# Side-chain requirements of a minibinder against a YaeQ family protein

The target is a YaeQ family protein from Pseudomonadota, modelled with this sequence: MALKSTIFKVDLQIADMDRHYYADHALTLARHPSENDERLMARVLAFALHADDTLAFANGLTSNDEPDLWKRELTGDISLWVDVGQPEEKLLRKASHRAREVVLLCFGRTAEVWWAQNRSALERYDNLKVLHLSQEAVQALAALVERTMRLQCTIQDGQIWLGHERQTVQLEVAVWKQPKAGPR

The starting binder, 72 residues long, is: NLSEEEKAAQLAAYKEFARLFQEMGKAKKAGDNKKIKKIYKKLQKLAKKHPSSIMRFNANVAKLTMAPVLAQ

This is the structural model for those sequences.
Amino acid sequence: MALKSTIFKVDLQIADMDRHYYADHALTLARHPSENDERLMARVLAFALHADDTLAFANGLTSNDEPDLWKRELTGDISLWVDVGQPEEKLLRKASHRAREVVLLCFGRTAEVWWAQNRSALERYDNLKVLHLSQEAVQALAALVERTMRLQCTIQDGQIWLGHERQTVQLEVAVWKQPKAGPR
Amino acid sequence: NLSEEEKAAQLAAYKEFARLFQEMGKAKKAGDNKKIKKIYKKLQKLAKKHPSSIMRFNANVAKLTMAPVLAQ
Repeated sequence: MALKSTIFKVDLQIADMDRHYYADHALTLARHPSENDERLMARVLAFALHADDTLAFANGLTSNDEPDLWKRELTGDISLWVDVGQPEEKLLRKASHRAREVVLLCFGRTAEVWWAQNRSALERYDNLKVLHLSQEAVQALAALVERTMRLQCTIQDGQIWLGHERQTVQLEVAVWKQPKAGPR
Repeated sequence: NLSEEEKAAQLAAYKEFARLFQEMGKAKKAGDNKKIKKIYKKLQKLAKKHPSSIMRFNANVAKLTMAPVLAQ
């Protein structure tokens, strides 16, 4: 039996100067009972980093067949698969075969240990990009959480500012693995 | 609701902010504090001329980024 999710509303304004992407998004996110605010905000950050008109949240926490976020074409093909956290390697293997591009935004107190344990196996997936969000950064992002949030995100030269005029988190996302072919 | 003309003006302002912010970053790497302050003033003027939530946020980002230099 599924437990009730908590619904969050996020009005997210993006000024991504690295991609030349400027857009406003009205987001509704369901925080699963087993999900904390750190993971909620990791999903928001992943959205800001990859946003376009086709990016959507999915049921990755509760389904092995869905990511946390994806872009799907009208044909049903998956052009982008985005997970956050520390998934099992076999789930990333499955994603790499199903989607044109795969991104993991890795975070958590054990993220560096997880990476050390999995990096060798993950190197074979040519379409996989692995990013790392530090524990300090994700904790600072979690402090922004309210049921209704109005957030701004500005990105330039790999620096990310996310928050609002009275409370802004400055962070970088490290690249632990680049895809071999590059994103399309 | 913004007209198409107002949307174009906002986008142009965002792009000019991005250009100036990049110049300020180059000045920071060069240690040229006088140029940093000059560009910062241009960024503040741009944000006042084109007020919006994101432009106010961007102005604050510029302030936080350059706080040590601006205090001198």

The site lies across several target strands and their adjoining loops. From binder helix 1, L11 and Y14 rest on target Y22, F17 and A18 on target M17, and F21 on target Q156 and W161. From helix 3, I54 covers target Q13, A15 and Q152, while F57 lies against a broad patch that includes target T154, W161 and T168. Binder V61 also meets W161, binder N58 hydrogen-bonds to T154, and binder R56 forms a salt bridge with target E165.

All structures and outcomes here are computational predictions, and none comes from an assay. Each round edits the binder and is compared with the parent sequence, the best design up to that point.

## Round 1: I54L/N60Q

The paired edit I54L/N60Q is predicted to be strongly beneficial. Leucine keeps the contacts with target Q13, A15 and Q152 and adds I14. Binder N60 only grazes target E165 and T168, whereas the longer glutamine lies against the first and hydrogen-bonds to the second. Binder F57 also gains target C153. Better fit and longer reach may both contribute, but their effects cannot be separated. Both edits enter the parent sequence.

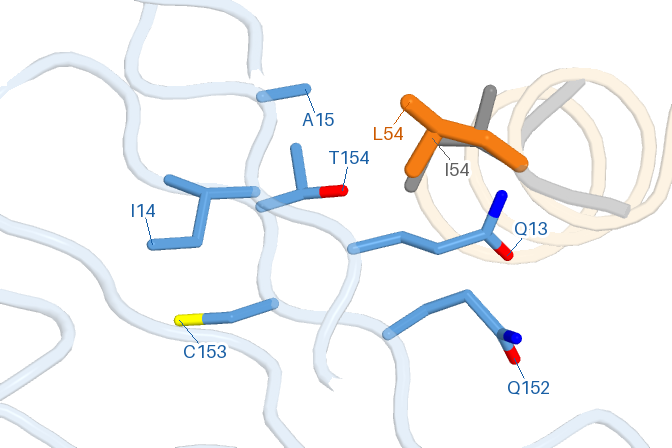
I54L beside target Q13, I14, A15 and Q152, with the old side chain in gray, the new one in orange and target residues in blue. In every panel, a dashed line is a polar contact in that particular model; the text counts only contacts that most of the models share.

## Round 2: L11N

L11N is predicted to be strongly deleterious. In helix 1, leucine leans on the ring of target Y22, while asparagine makes no lasting target contact. A small polar amide is probably a poor replacement for hydrocarbon against this aromatic surface. The parent sequence keeps L11.

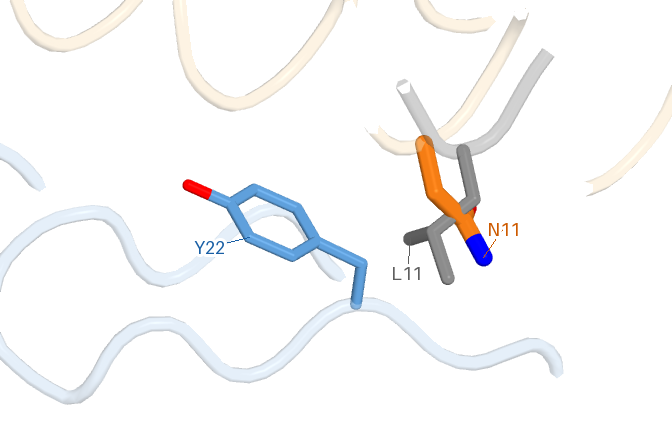
L11N shown with target Y22.

## Round 3: F21V/L54A

For F21V/L54A, the predicted effect is highly deleterious, and neither edit is kept. In the parent sequence, F21 covers target M17 and Q156, and L54 spans target Q13 to A15 and Q152. The variant cannot be placed reliably on the target, so its contacts are unknown. Shrinking a hydrophobic side chain on each contacting helix plausibly removes too much packing.

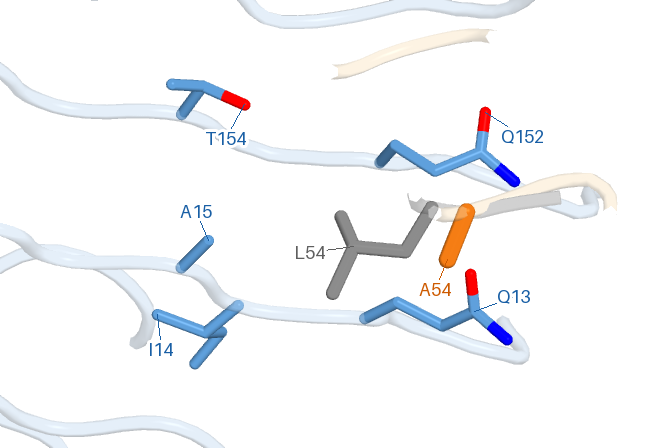
L54A shown with target Q13, I14, A15 and Q152.

## Round 4: F21I/F57I

F21I/F57I is predicted to be severely deleterious. Both edits exchange a flat ring for a smaller, branched side chain. Binder F57 has a particularly wide footprint, touching target Q152 to T154, W161 to H164, and T168. No dependable binding geometry emerges for the variant, which suggests that hydrophobicity alone is insufficient at one or both positions. The phenylalanines stay.

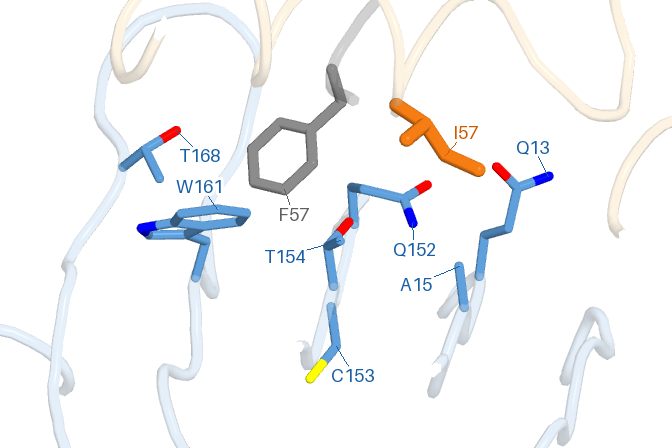
F57I shown with target Q152, T154, W161 and T168.

## Round 5: Y14R/A18W

Together, Y14R/A18W are predicted to be deleterious. Arginine trades the tyrosine's packing on target Y22 for a salt bridge with target D24. Tryptophan keeps the alanine's contact with target M17 and extends to A15 and Y22, and binder K29 pairs with target D157. However, binder L11, F17 and L54 lose target Y22, M17 and A15, respectively. The new interactions appear not to repay the displaced packing, and the parent sequence stands.

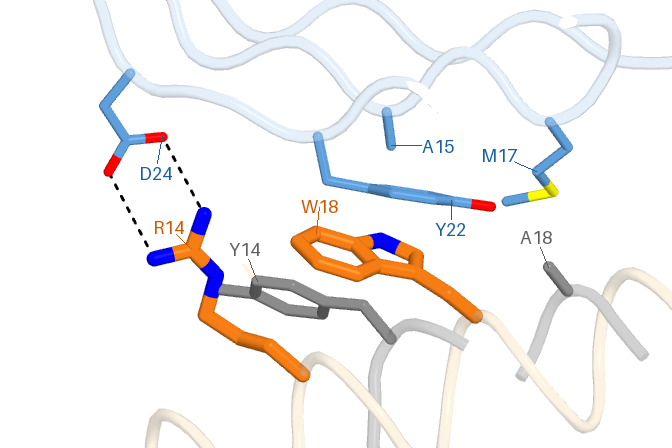
Y14R/A18W shown with target A15, M17, Y22 and D24.

## Round 6: A18H/N58T

A18H/N58T is predicted to be strongly deleterious and is not retained. Histidine still touches target M17 and adds a hydrogen bond to its backbone, while threonine preserves the asparagine's hydrogen bond to target T154. The one visible loss is the bond from binder Q60 to target T168. These contacts do not explain so large a penalty.

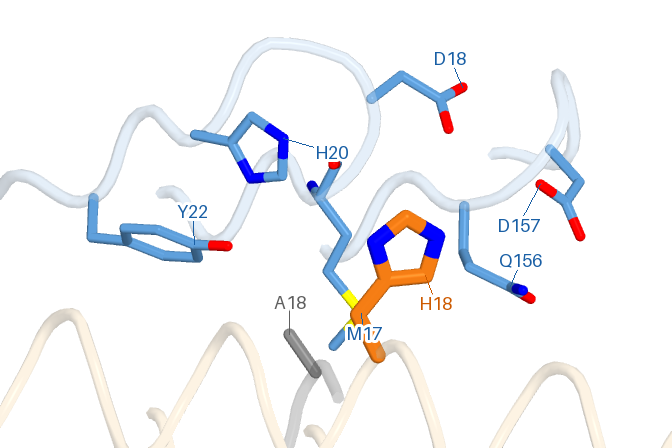
A18H shown with target M17, H20, Y22 and Q156.

## Round 7: S53P/N58Y

The prediction for S53P/N58Y, both in helix 3, is highly deleterious. Proline, like serine, only brushes target Q13 and Q152. Tyrosine gives up the hydrogen bond to target T154, instead lying against T154 and M17 and bonding to Q156. Binder L64 gains target W161, but binder F17 and F57 lose target M17 and C153, respectively. The bulky ring may unsettle its neighbours, or proline may strain the helix. Both edits are dropped.

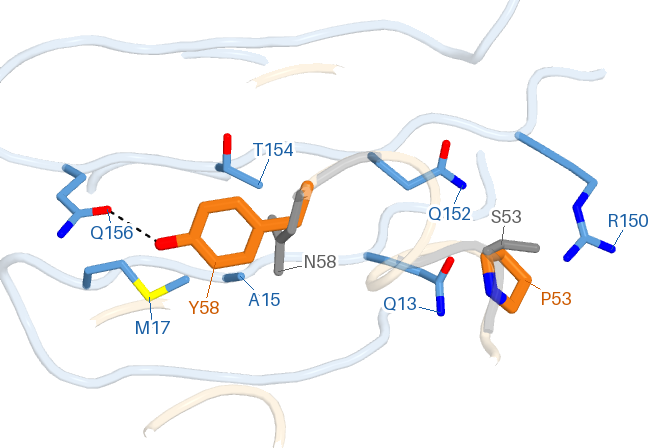
S53P/N58Y shown with target Q13, M17, Q152, T154 and Q156.

## Round 8: L11V/F21M

L11V/F21M is predicted to be strongly deleterious, leaving the parent sequence unchanged. Valine loses the leucine's contact with target Y22, and methionine holds target Q156 but not M17. Binder K15 now meets Y22, while binder F57 loses target C153. Read alongside L11N, this suggests that position 11 needs reach as well as hydrophobicity, although F21M may share the cost.

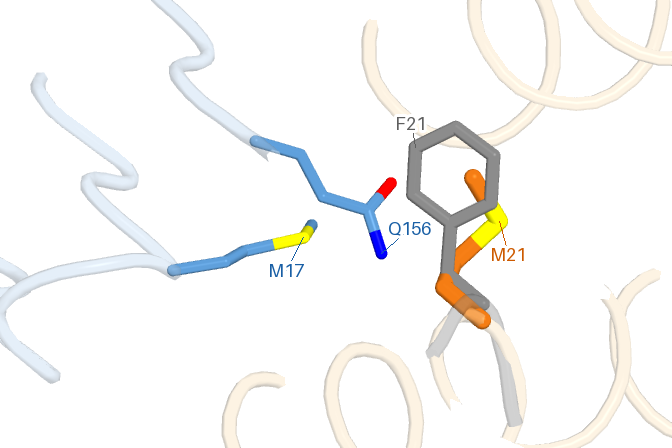
F21M shown with target M17 and Q156.

## Round 9: L54E

The single edit L54E is predicted to be severely deleterious. Glutamate forms a salt bridge with target R150 and stays against Q152, with a backbone hydrogen bond, but abandons target Q13, I14 and A15. On helix 1, binder L11 and Y14 lose target Y22, and binder F17 loses target M17. The charge seems to favor a shifted pose at the expense of nonpolar packing. Leucine remains.

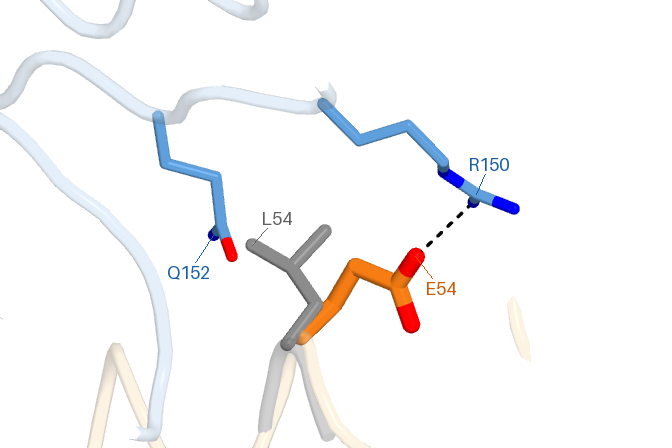
L54E shown with target R150 and Q152, with the old binder superimposed on the new pose.

## Round 10: L54Y

L54Y is predicted to be highly deleterious and is set aside. Leucine fits against target Q13, I14, A15 and Q152, but with tyrosine the complex has no trustworthy arrangement. The longer, rigid ring may simply not fit, which would make this patch selective for a medium-sized aliphatic side chain.

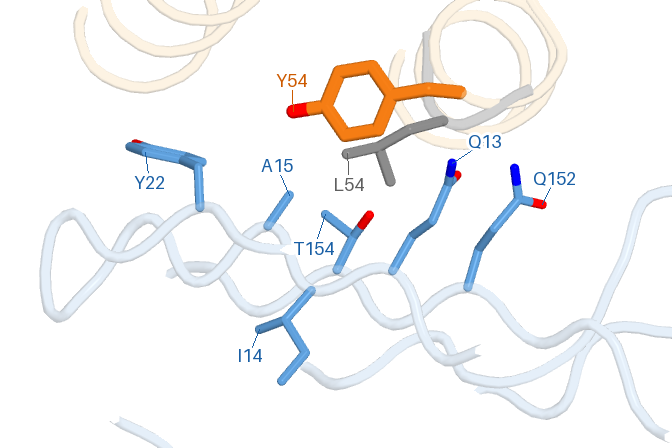
L54Y shown with target Q13, I14, A15, Y22 and Q152.

## Round 11: G25R

G25R is predicted to be beneficial. Glycine at this point in helix 1 has no stable contact with the target. Arginine lies along target Q156 and D157, hydrogen-bonding to the former and making a salt bridge with the latter. Its length and charge seem well matched to this acidic loop residue, and replacing glycine may also steady the helix. R25 joins the parent sequence.

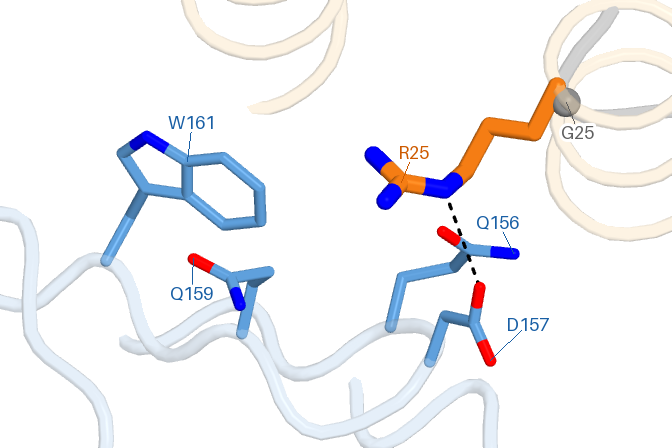
G25R shown with target Q156, D157, Q159 and W161.

## Round 12: K15Y/F57K

The combination K15Y/F57K is predicted to be strongly deleterious. Tyrosine keeps the lysine's contact with target Y22 and adds H20. At binder position 57, the ring's broad footprint shrinks to packing on target Q152 and a hydrogen bond to T168. Binder Q60 loses its own bond to T168, while binder S53 gains one to target Q13. Loss of the ring is the likelier cause, consistent with round 4, though neither round isolates it. Neither edit is kept.

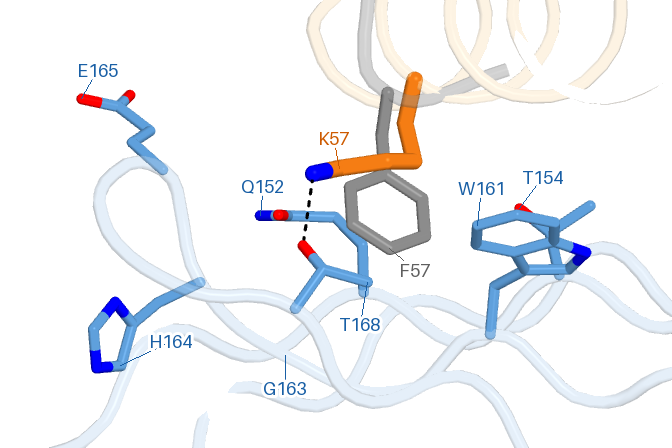
F57K shown with target Q152, T154, W161 and T168.

## Round 13: F17E/R25T

F17E/R25T is predicted to be deleterious. Glutamate still touches target M17, but brings a charge to a nonpolar partner. Threonine hydrogen-bonds to target Q156 without the arginine's packing or its salt bridge to D157. Binder N58 gains packing on target T154, while binder L11, F57 and V61 lose target Y22, C153 and T154, respectively. Either edit could be responsible, and the parent sequence holds.

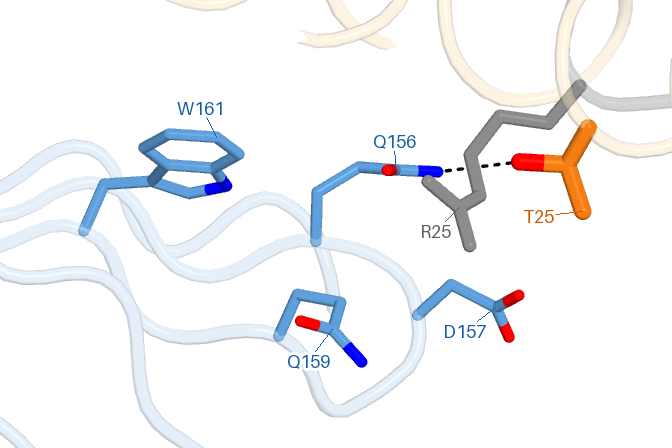
R25T shown with target Q156, D157, Q159 and W161.

## Round 14: R25H

On its own, R25H is predicted to be deleterious. Histidine rests on target Q156 but makes neither the hydrogen bond to it nor the salt bridge to D157. Being shorter and mostly uncharged, it probably lacks the same features as threonine. Arginine is retained.

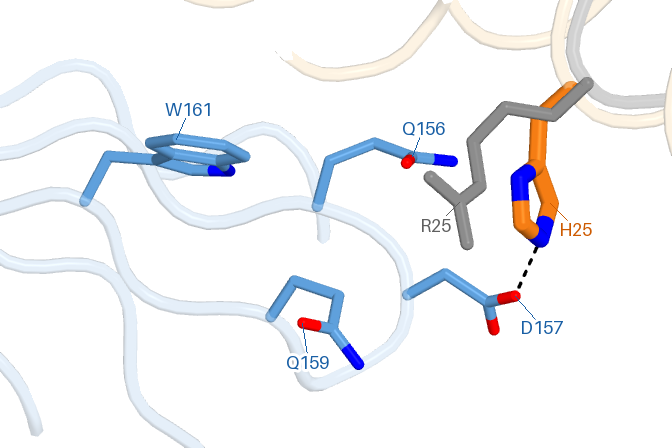
R25H shown with target Q156, D157, Q159 and W161.

## Round 15: T65V

The edit T65V, in helix 3, is predicted to be beneficial. Threonine hardly reaches target W161, whereas valine settles against it. Exchanging a hydroxyl for a methyl group preserves shape and probably suits the indole surface better. Binder F21 also gains W161, binder K15 meets target H20, and binder R25 bonds to the backbone of target Q156. The improvement comes despite binder F57 and V61 losing target L162 and T154, and binder Q60 losing its bond to target T168. V65 is carried forward.

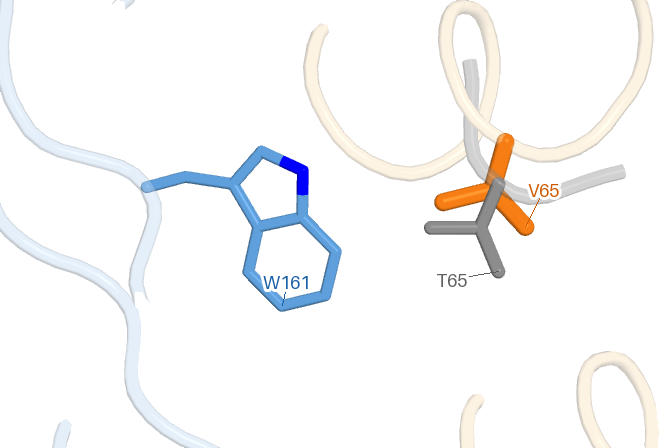
T65V shown with target W161.

## Round 16: A18H/N58H

A18H/N58H is predicted to be severely deleterious and is discarded. In the parent sequence, A18 sits against target M17 with a backbone hydrogen bond to Q156, and N58 bonds to target T154. The variant yields no reliable pose. Two imidazole rings may crowd these close approaches, although neither position is ever varied alone.

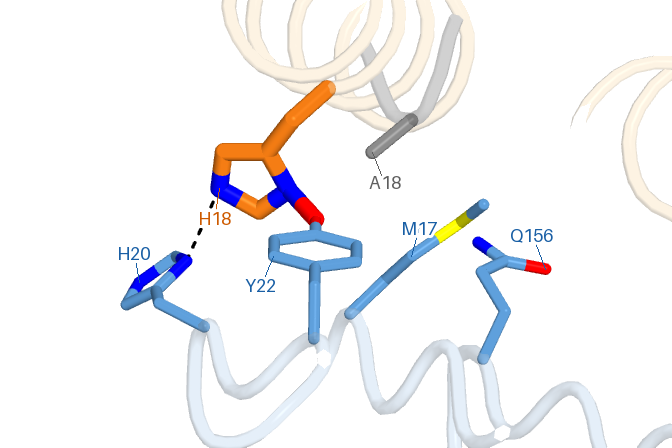
A18H shown with target M17, H20, Y22 and Q156.

## Round 17: K15M/V61F

For K15M/V61F, the prediction is strongly deleterious. Before the edits, binder K15 touches target H20 and binder V61 touches target W161; afterwards, the binder's placement is too uncertain to assign contacts. Phenylalanine may be too large for the space beside W161, but a cost from K15M cannot be excluded. The parent sequence is unchanged.

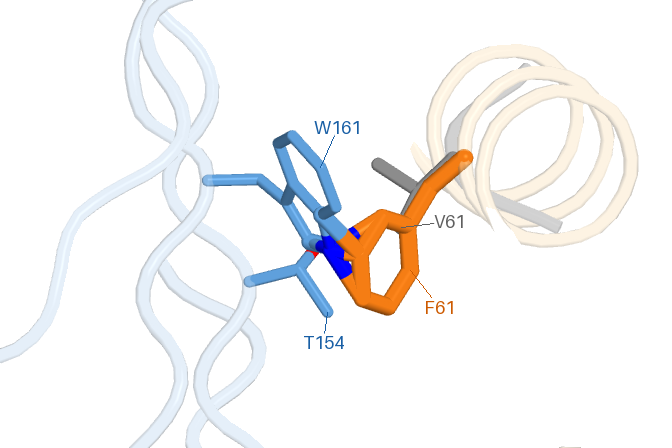
V61F shown with target T154 and W161.

## The best design

The best design carries G25R/I54L/N60Q/T65V. It is predicted to be far better than the start, and its interface is modelled with confidence.

Its sequence is: NLSEEEKAAQLAAYKEFARLFQEMRKAKKAGDNKKIKKIYKKLQKLAKKHPSSLMRFNAQVAKLVMAPVLAQ

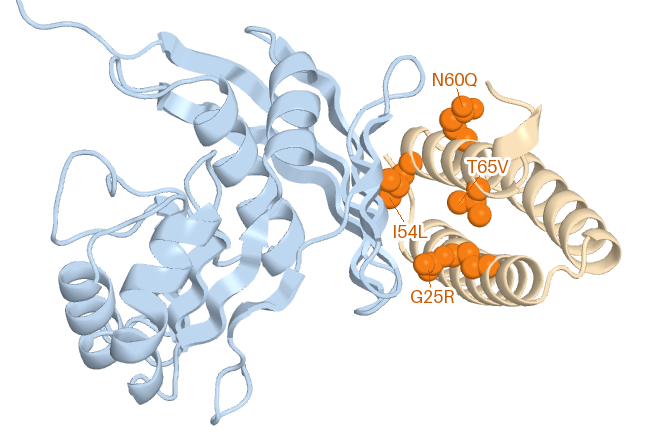
The whole final complex, with the target in pale blue, the binder in pale orange and side chains that differ from the start as orange spheres.

## What the target wants from a binder

The predictions favor closely fitted nonpolar packing from two helices, supplemented by polar contacts. Single edits give the clearest evidence: binder position 54 favors leucine over target Q13 to A15, position 11 leucine against target Y22, position 65 valine against target W161, and position 25 a long, positive arginine reaching target Q156 and D157.

Paired edits support, less directly, aromatic rings at binder positions 21 and 57, compact A18 and V61, and N58 as the partner of target T154. Binder Q60 is retained, but its separate value is unknown.

The predictions disfavor shortening the hydrophobic anchors, replacing them with polar or charged residues, and adding bulky rings where smaller residues already fit. In these models, an extra salt bridge or hydrogen bond is favored when it extends the interface, and does not make up for losing the packing around target A15, M17 and Y22.